Binder mutations against an Enterobacteriaceae cytoplasmic protein

Target, a cytoplasmic protein from Enterobacteriaceae (possibly one domain of it): MINFEDSGLFLLELCDVFPIKRYFDISNNILAQYEGDIVYNFFHGNSWFDLAHHLDFKSDGESLEKGCLYLQCDEFKYCFPLYIYASLINHEGWAFEYSFFLHYLTPGVMEENVFSDFIEQFNEQQRVLIYEFVLYKVKNVQDPMAIDAFARFWMLYS

Starting binder: MKLTKEQKLKVIKFLQENDIFELLKNPLKITQEEEDEIYEKLKKYMDDEEIKAYEIFMDEHIEIVK

Modelled complex:
């Protein structure tokens, strides 16, 4: 159903499943982190769709990686479709550690309460799309972190 | 015979609670030695029904390699 090989069609599928907030404001506590101002300026005030549409891994990769660590759970949940999209188009592997955000999909690697709280924020349609994404990565990329996520949880959607 | 989603979850949680995923390089494609080690570690904690569920789970979802 979802064509992960056509990034333009896939981005449209993401928009159908994940809402685009008109204005996305993140907490300013991120500014206390190492290079937090760069990450703050990347995310604050921008929809995940605008970020995906203008994504440049050379300049944005470090902000994406640090976003996994610096954003609060609800903020990261909002941006999650950006991470799915970025992982599928990042063919060169520049600056963006492809698999790190997959830890949020993996109980036992992520604390159980954090995992449960994160996953429960998505509706069923969103979780089905995440499942299809994880399965795609298992079958077509043999990504070790996707394999781990699939084995520990997402095979339940099979 | 096919496991229900609930039965799969019980097996997965049991493996996770016993730190099995930390022992494996690839939890979907394990060696016979890895499977033997898992079984030996866990068999004394499983009743007959759990052993059957575990065996069905392994046959359906896990590939034995080498």
């Amino acid at each position: 159903m979802i064509n992960f090989e056509d990034s333009g069609l896939f981005l449209l599928e993401l928009c159908d499943v994940f809402p685009i907030k008109r204005y996305f404001d993140i907490s300013n506590n991120i500014l206390a982190q190492y290079e937090g101002d760069i990450v703050y300026n990347f995310f604050h005030g921008n929809s995940w769709f605008d970020l995906a549409h203008h994504l440049d891994f050379k300049s944005d990769g470090e902000s994406l990686e640090k976003g996994c660590l610096y954003l609060q759970c609800d903020e990261f949940k909002y941006c999650f479709p950006l991470y799915i999209y970025a992982s599928l188009i990042n063919h060169e592997g520049w600056a963006f550690e492809y698999s790190f955000f997959l830890h949020y999909l993996t109980p036992g690697v992520m604390e159980e309460n954090v995992f449960s709280d994160f996953i429960e924020q998505f509706n069923e349609q969103q979780r089905v799309l995440i499942y299809e994404f994880v399965l795609y990565k298992v079958k077509n990329v043999q990504d070790p972190m996707a394999i781990d996520a699939f084995a520990r949880f997402w095979m339940l959607y099979s | 015979m096919k496991l229900t989603k609930e039965q799969k979850l019980k097996v997965i949680k049991f493996l996770q609670e016993n730190d099995i995923f930390e022992l494996l390089k690839n939890p979907l494609k394990i060696t016979q030695e890895e499977e033997d080690e898992i079984y030996e570690k866990l068999k004394k904690y499983m009743d007959d029904e759990e052993i059957k569920a575990y065996e069905i789970f392994m046959d359906e979802h896990i590939e034995i390699v080498k």

All structures and effects on binding reported here came from a structure prediction model, and none was measured in a laboratory.

1. Mutating binder isoleucine 12 to glutamine, in helix 1, sent computed binding far down. Ile12 had rested against target Arg152, Met155 and Leu156, whereas the candidate could not be placed on the target with confidence. A polar amide may have been a poor substitute for hydrocarbon in that arrangement of contacts. The starting binder remained the parent sequence.

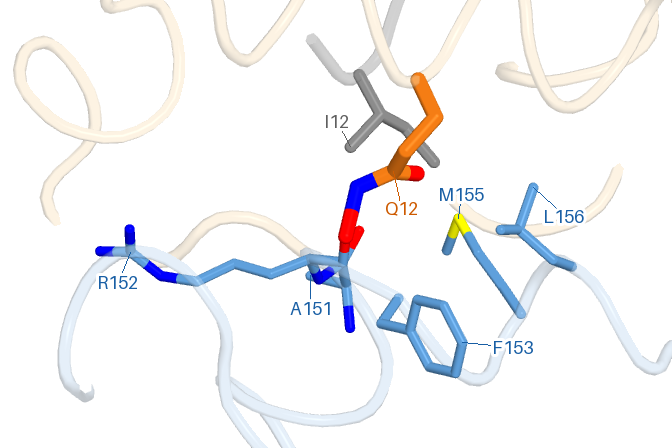
Isoleucine 12 to glutamine, with the old side chain gray, the new one orange, and target Ala151, Arg152, Phe153, Met155 and Leu156 blue. Throughout, dashed lines are the polar contacts of just the one model drawn; only those that persist from model to model count as bonds in the text.

2. With loop residue proline 27 changed to tyrosine, computed binding went down sharply. Pro27 had lain against target Ile147 and Ala151, and no reliable pose emerged for the mutant. Tyrosine is larger and leaves the backbone freer, so either crowding or a looser loop could have been responsible. The mutation was dropped.

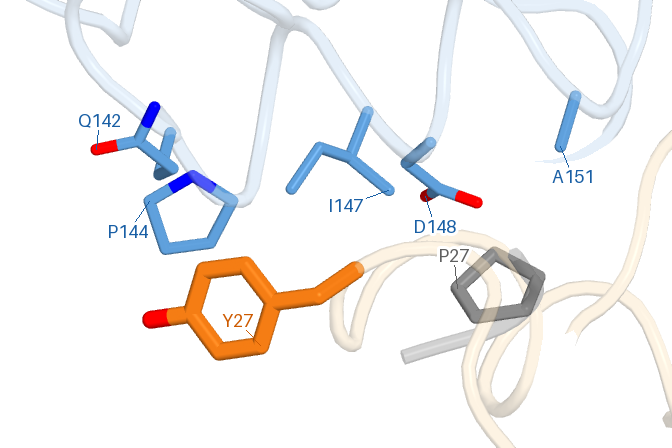
Proline 27 to tyrosine, overlaid on the parent pose near target Pro144, Ile147, Asp148 and Ala151.

3. Glutamine 16 to aspartate, in helix 1, brought computed binding far down and was discarded. Gln16 had touched target Pro107 and formed a hydrogen bond with target Glu112. The candidate's placement was uncertain, but a shorter, negatively charged side chain would probably lose that bond and repel the glutamate.

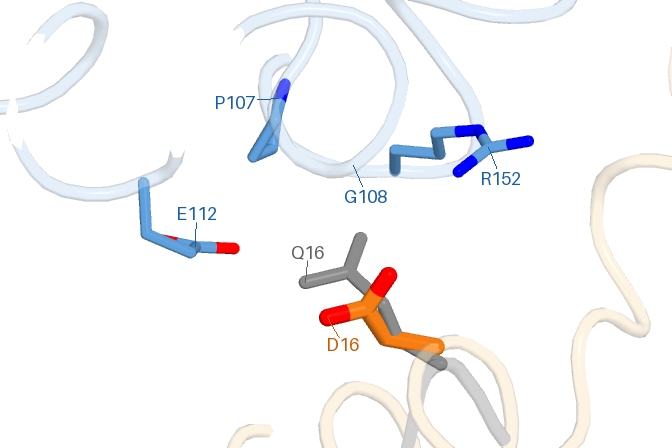
Glutamine 16 to aspartate, overlaid on the parent pose near target Pro107, Gly108, Glu112 and Arg152.

4. The next candidate changed glutamine 16 to isoleucine, and computed binding again went down steeply, leaving no dependable pose. Isoleucine could offer a nonpolar surface to target Pro107, but like aspartate it has no side-chain donor for target Glu112. The two results suggested that the hydrogen bond mattered, and Gln16 stayed.

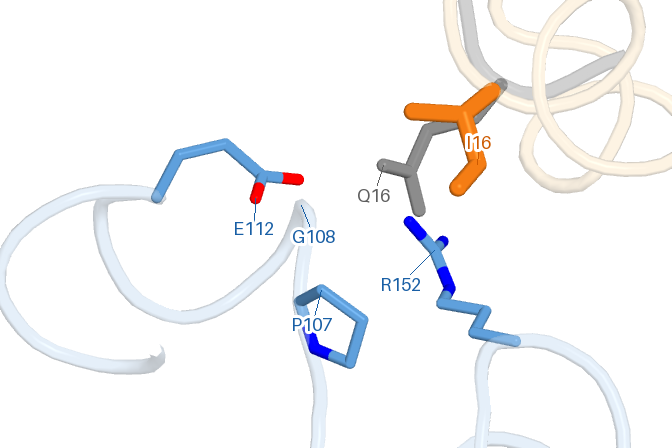
Glutamine 16 to isoleucine, superimposed on the parent pose beside target Pro107, Gly108, Glu112 and Arg152.

5. Changing phenylalanine 21 to leucine, in helix 2, took computed binding down by a large margin. The ring had sat against target Ala151 and Arg152, and without it the complex was poorly defined. Since leucine is also hydrophobic, the size or flat face of the ring was probably what counted. The parent sequence was kept.

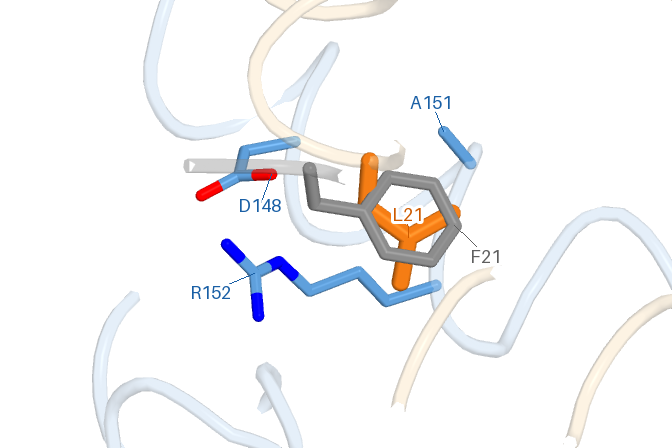
Phenylalanine 21 to leucine, overlaid on the parent pose near target Asp148, Ala151 and Arg152.

6. For phenylalanine 21 to glutamate, computed binding also went far down, and Phe21 was retained. Glutamate might in principle pair with target Arg152, but no trustworthy pose supported this. A small charged group seemed unable to replace the broad surface that the ring had presented to target Ala151 and Arg152.

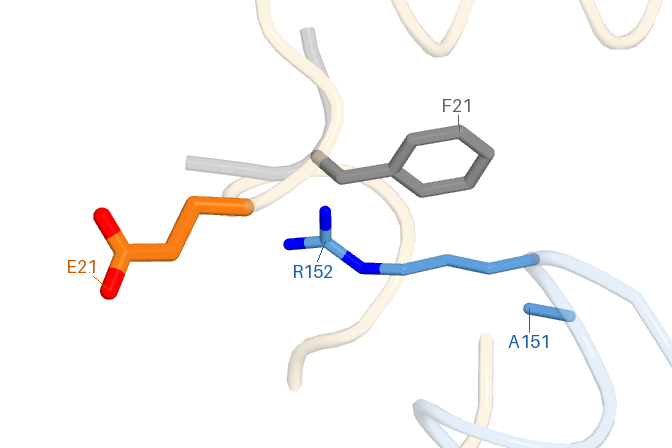
Phenylalanine 21 to glutamate, set onto the parent pose beside target Ala151 and Arg152.

7. Asparagine 26 to serine, in the loop after helix 2, drove computed binding down sharply and was not kept. Asn26 had merely grazed target Ile147, yet the candidate had no clear placement. So faint a contact did not explain the result, although a change in loop shape was possible.

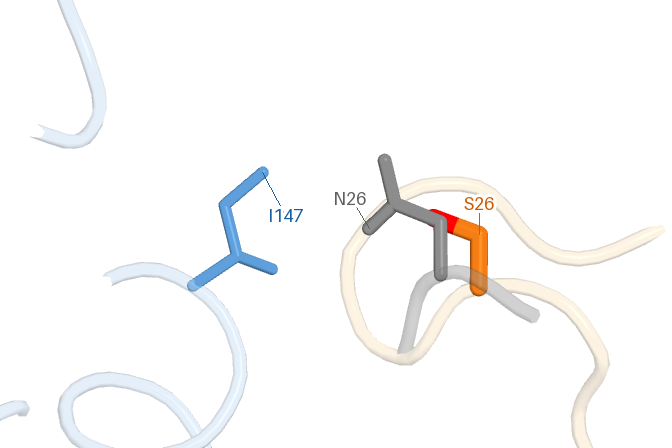
Asparagine 26 to serine, shown with target Ile147.

8. When glutamate 22 was mutated to glutamine in helix 2, computed binding went down heavily. Glu22 had formed a salt bridge with target Arg152, and the mutant could not be positioned reliably. Glutamine has nearly the same shape but is neutral, which pointed to the negative charge as the useful feature. The parent sequence stood.

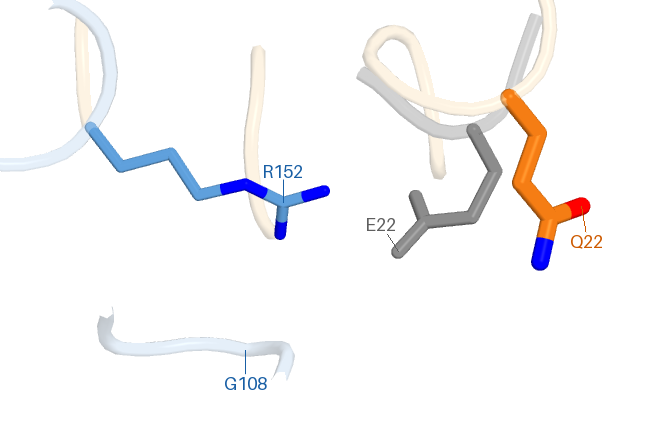
Glutamate 22 to glutamine, overlaid on the parent pose near target Gly108 and Arg152.

9. Glutamate 22 to lysine likewise sent computed binding far down and was set aside. No convincing complex was predicted. Lysine would remove the salt bridge and bring a like charge near target Arg152, though the glutamine result implied that losing the attraction was already enough.

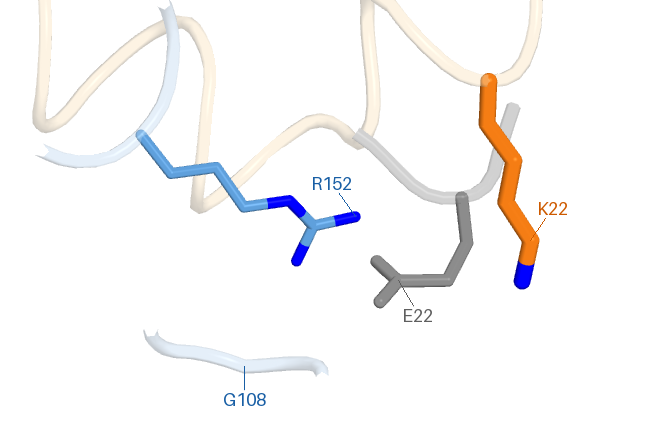
Glutamate 22 to lysine, shown with target Gly108 and Arg152.

10. Shortening loop residue leucine 28 to valine pushed computed binding down a long way. Leu28 had reached target Ile147, Phe150 and Ala151, while the candidate's position was left in doubt. Valine branches closer to the backbone and may have fallen short of this nonpolar patch. Leu28 was retained.

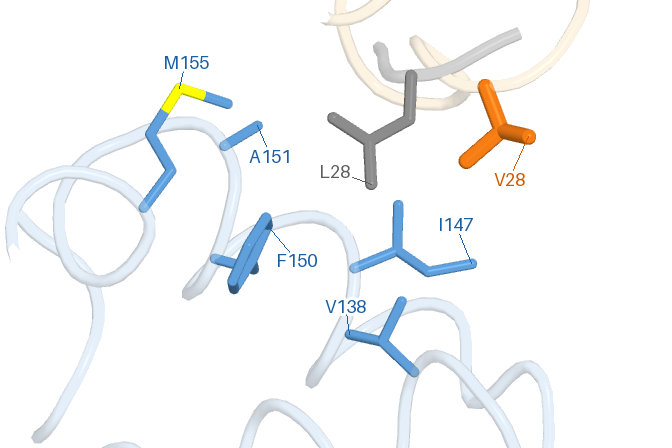
Leucine 28 to valine, superimposed on the parent pose near target Ile147, Phe150 and Ala151.

11. After leucine 9 was changed to methionine in helix 1, computed binding went down steeply. Leu9 had leaned on target Leu156, and the mutant yielded no secure pose. A flexible, unbranched chain may have fitted less well, but the loss was large for so mild a change. The starting binder was still the parent sequence.

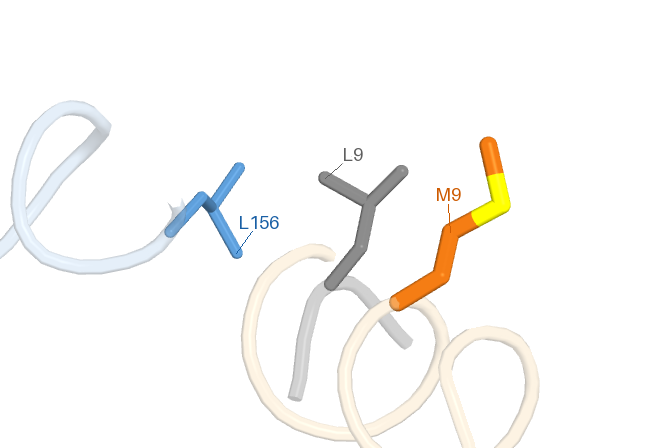
Leucine 9 to methionine, overlaid on the parent pose beside target Leu156.

12. Histidine 61 to phenylalanine, in helix 4, sent computed binding far up. His61 had contacted target Met155, whereas Phe61 also covered target Ile147, Phe150 and Ala151. A wholly nonpolar ring probably suited this hydrophobic patch better than the polar imidazole. The binder shifted as well, so that its Lys8 lay against target Leu156 and hydrogen-bonded to the backbone of target Met155 and Ser158. In exchange, binder Lys5 left target Leu156, binder Ile12 left target Met155, and binder Pro27 left target Ile147. This candidate became the parent sequence.

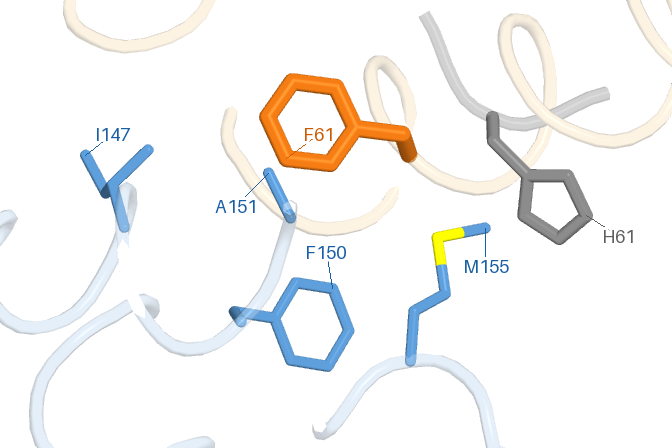
Histidine 61 to phenylalanine, shown with target Ile147, Phe150, Ala151 and Met155.

13. On the new parent sequence, glutamate 50 to methionine in helix 4 brought computed binding down. Neither side chain had a lasting contact with the target, but binder Ile64 lost touch with target Lys139. The effect was presumably indirect, and the contacts did not show how it arose. Glu50 stayed.

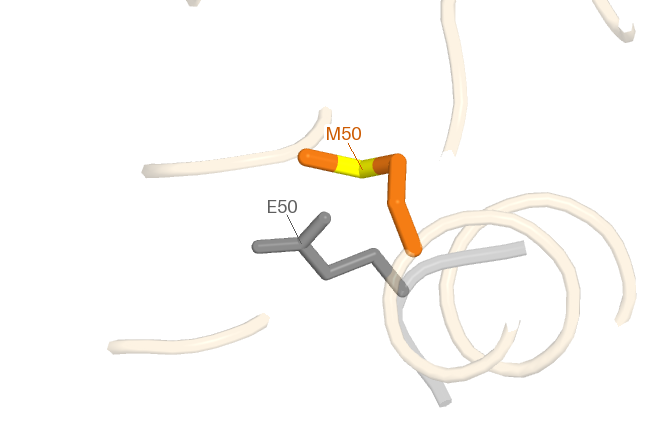
Glutamate 50 to methionine, with no target residue near enough to draw.

14. With leucine 24 mutated to tyrosine in helix 2, computed binding went down sharply. Leu24 had brushed target Ile147 and Ala151, while Tyr24 held no consistent target contact. Binder Val65 newly met target Val138, evidently without compensating. The bulkier ring may have disturbed the binder's own packing, and the candidate was discarded.

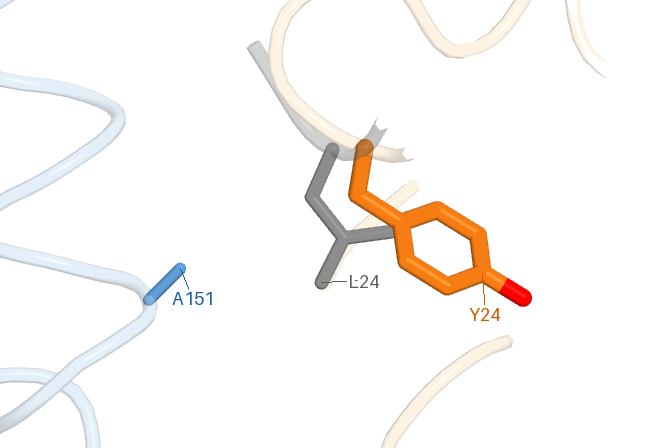
Leucine 24 to tyrosine, shown with target Ala151.

15. Phenylalanine 21 to proline took computed binding far down and was dropped. Pro21 still touched target Arg152 but no longer reached Ala151. Binder Lys8 also lost its hydrogen bond to the target Met155 backbone, and binder Phe61 lost target Ile147. As with leucine and glutamate, removing the aromatic ring was a likely cause, and proline may additionally have distorted helix 2.

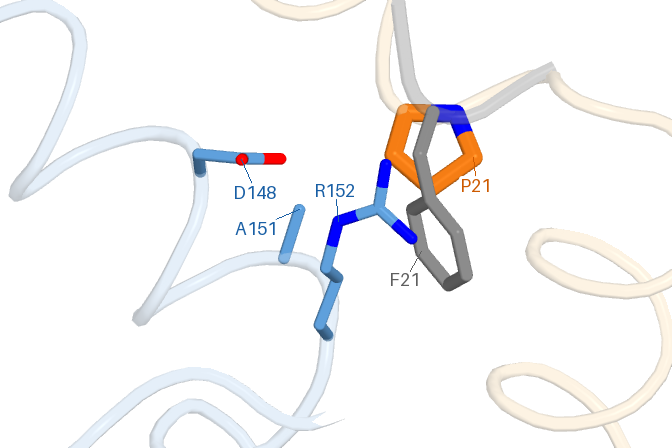
Phenylalanine 21 to proline, shown with target Asp148, Ala151 and Arg152.

16. Mutating phenylalanine 61 to asparagine moved computed binding down. Asn61 kept target Met155 but gave up Ile147, Phe150 and Ala151. The binder repositioned, and its Lys8 lost both the backbone hydrogen bonds and the contact with target Leu156. Binder Ile12 returned to target Met155, and binder Pro27 to target Ile147 and Ala151. The resemblance to the His61 interface suggested that a large nonpolar side chain here held the more favorable pose. Phe61 was kept.

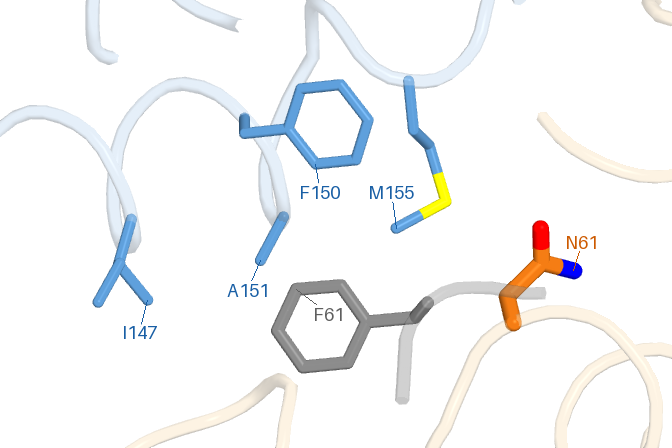
Phenylalanine 61 to asparagine, shown with target Ile147, Phe150, Ala151 and Met155.

17. Lysine 2 to glutamine, in the binder's N-terminal loop, left computed binding essentially level. Lys2 had only skimmed target Ser158, and Gln2 made no persistent target contact, so the position appeared to contribute little. The parent sequence was unchanged.

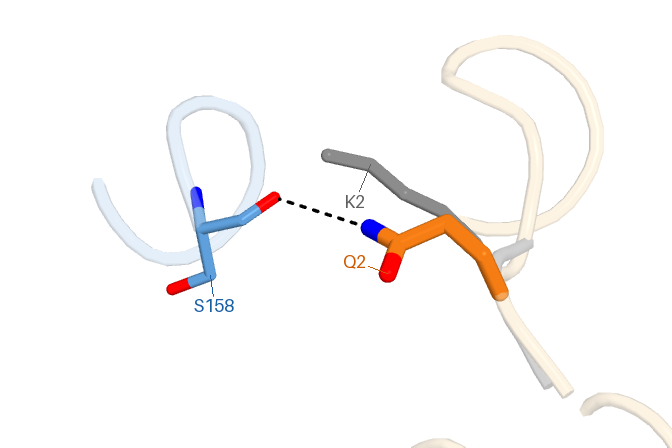
Lysine 2 to glutamine, shown with target Ser158.

18. When valine 65 was changed to leucine at the end of helix 4, computed binding went down. Both side chains rested on target Ile147, so the contacts left the loss unexplained. The more compact valine may simply have fitted better, and it was retained.

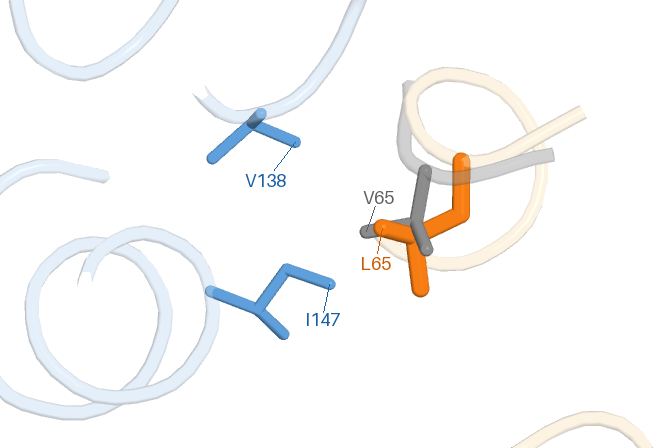
Valine 65 to leucine, shown with target Val138 and Ile147.

19. Isoleucine 12 to glutamine, this time in the parent sequence carrying Phe61, moved computed binding up. Gln12 preserved the contact with target Leu156 and added a hydrogen bond to the backbone of target Ala151. In candidate 1, the same mutation had removed an isoleucine that also lay against target Arg152 and Met155. Here those contacts were already absent, so there was probably less packing to lose, and Phe61 may have steadied the pose enough for the amide to find a partner. The mutation was carried forward.

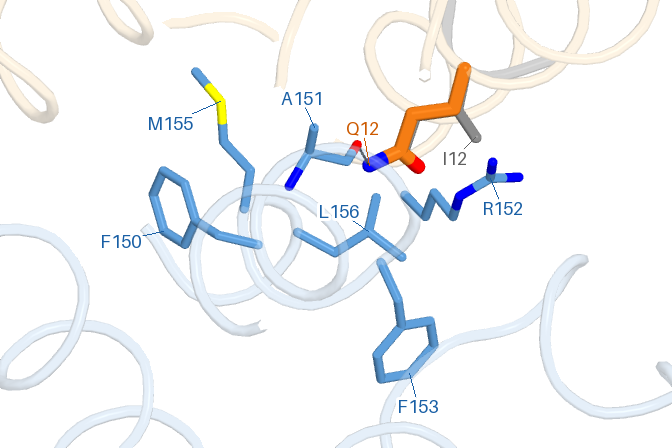
Isoleucine 12 to glutamine, shown with target Phe150, Ala151, Arg152, Phe153, Met155 and Leu156.

Candidate 19 was the best design overall, combining histidine 61 to phenylalanine with isoleucine 12 to glutamine. Its computed binding was far above that of the starting binder, and its interface was predicted with confidence.

Final binder: MKLTKEQKLKVQKFLQENDIFELLKNPLKITQEEEDEIYEKLKKYMDDEEIKAYEIFMDEFIEIVK

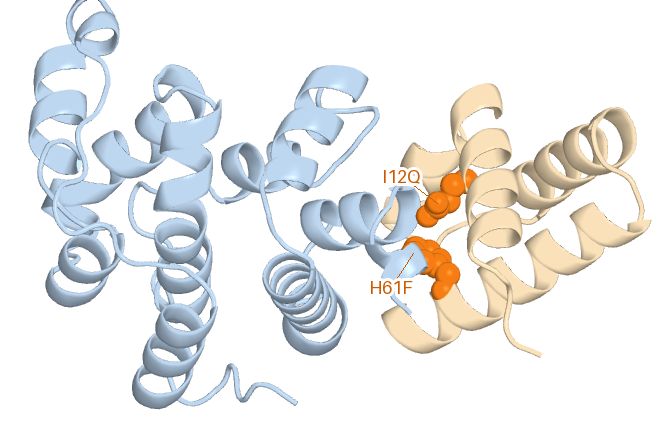
The whole final complex, with the target pale blue, the binder pale orange, and side chains that differ from the start as orange spheres.

The predictions favored a binder that covered the largely nonpolar helical surface formed by target Ile147, Phe150, Ala151, Met155 and Leu156. A large hydrophobic ring at binder position 61 was central, and the polar histidine and asparagine both did worse there. Around it, binder Phe57 and Glu60 lay against target Met155, binder Ile64 against target Lys139 and Phe150, and the compact binder Val65 against target Ile147. On helix 2, binder Lys25 met target Asp148, and the aromatic Phe21, over target Ala151 and Arg152, was preferred to every replacement tried. Helix 1 placed Leu9 on target Leu156 and used the long polar side chains of Lys8 and Gln12 to hydrogen-bond to the target backbone, although glutamine was favored only once Phe61 was present.

In the starting binder, the predictions also favored a hydrogen bond donor at position 16 for target Glu112, a negative charge at position 22 for target Arg152, and an unaltered loop from Asn26 to Leu28. These residues were not among the main final contacts and were not retested after the pose changed. The mutations to avoid for computed binding were those that removed the ring at binder position 21 or 61, enlarged Leu24 or Val65, or put methionine in place of Leu9 or Glu50.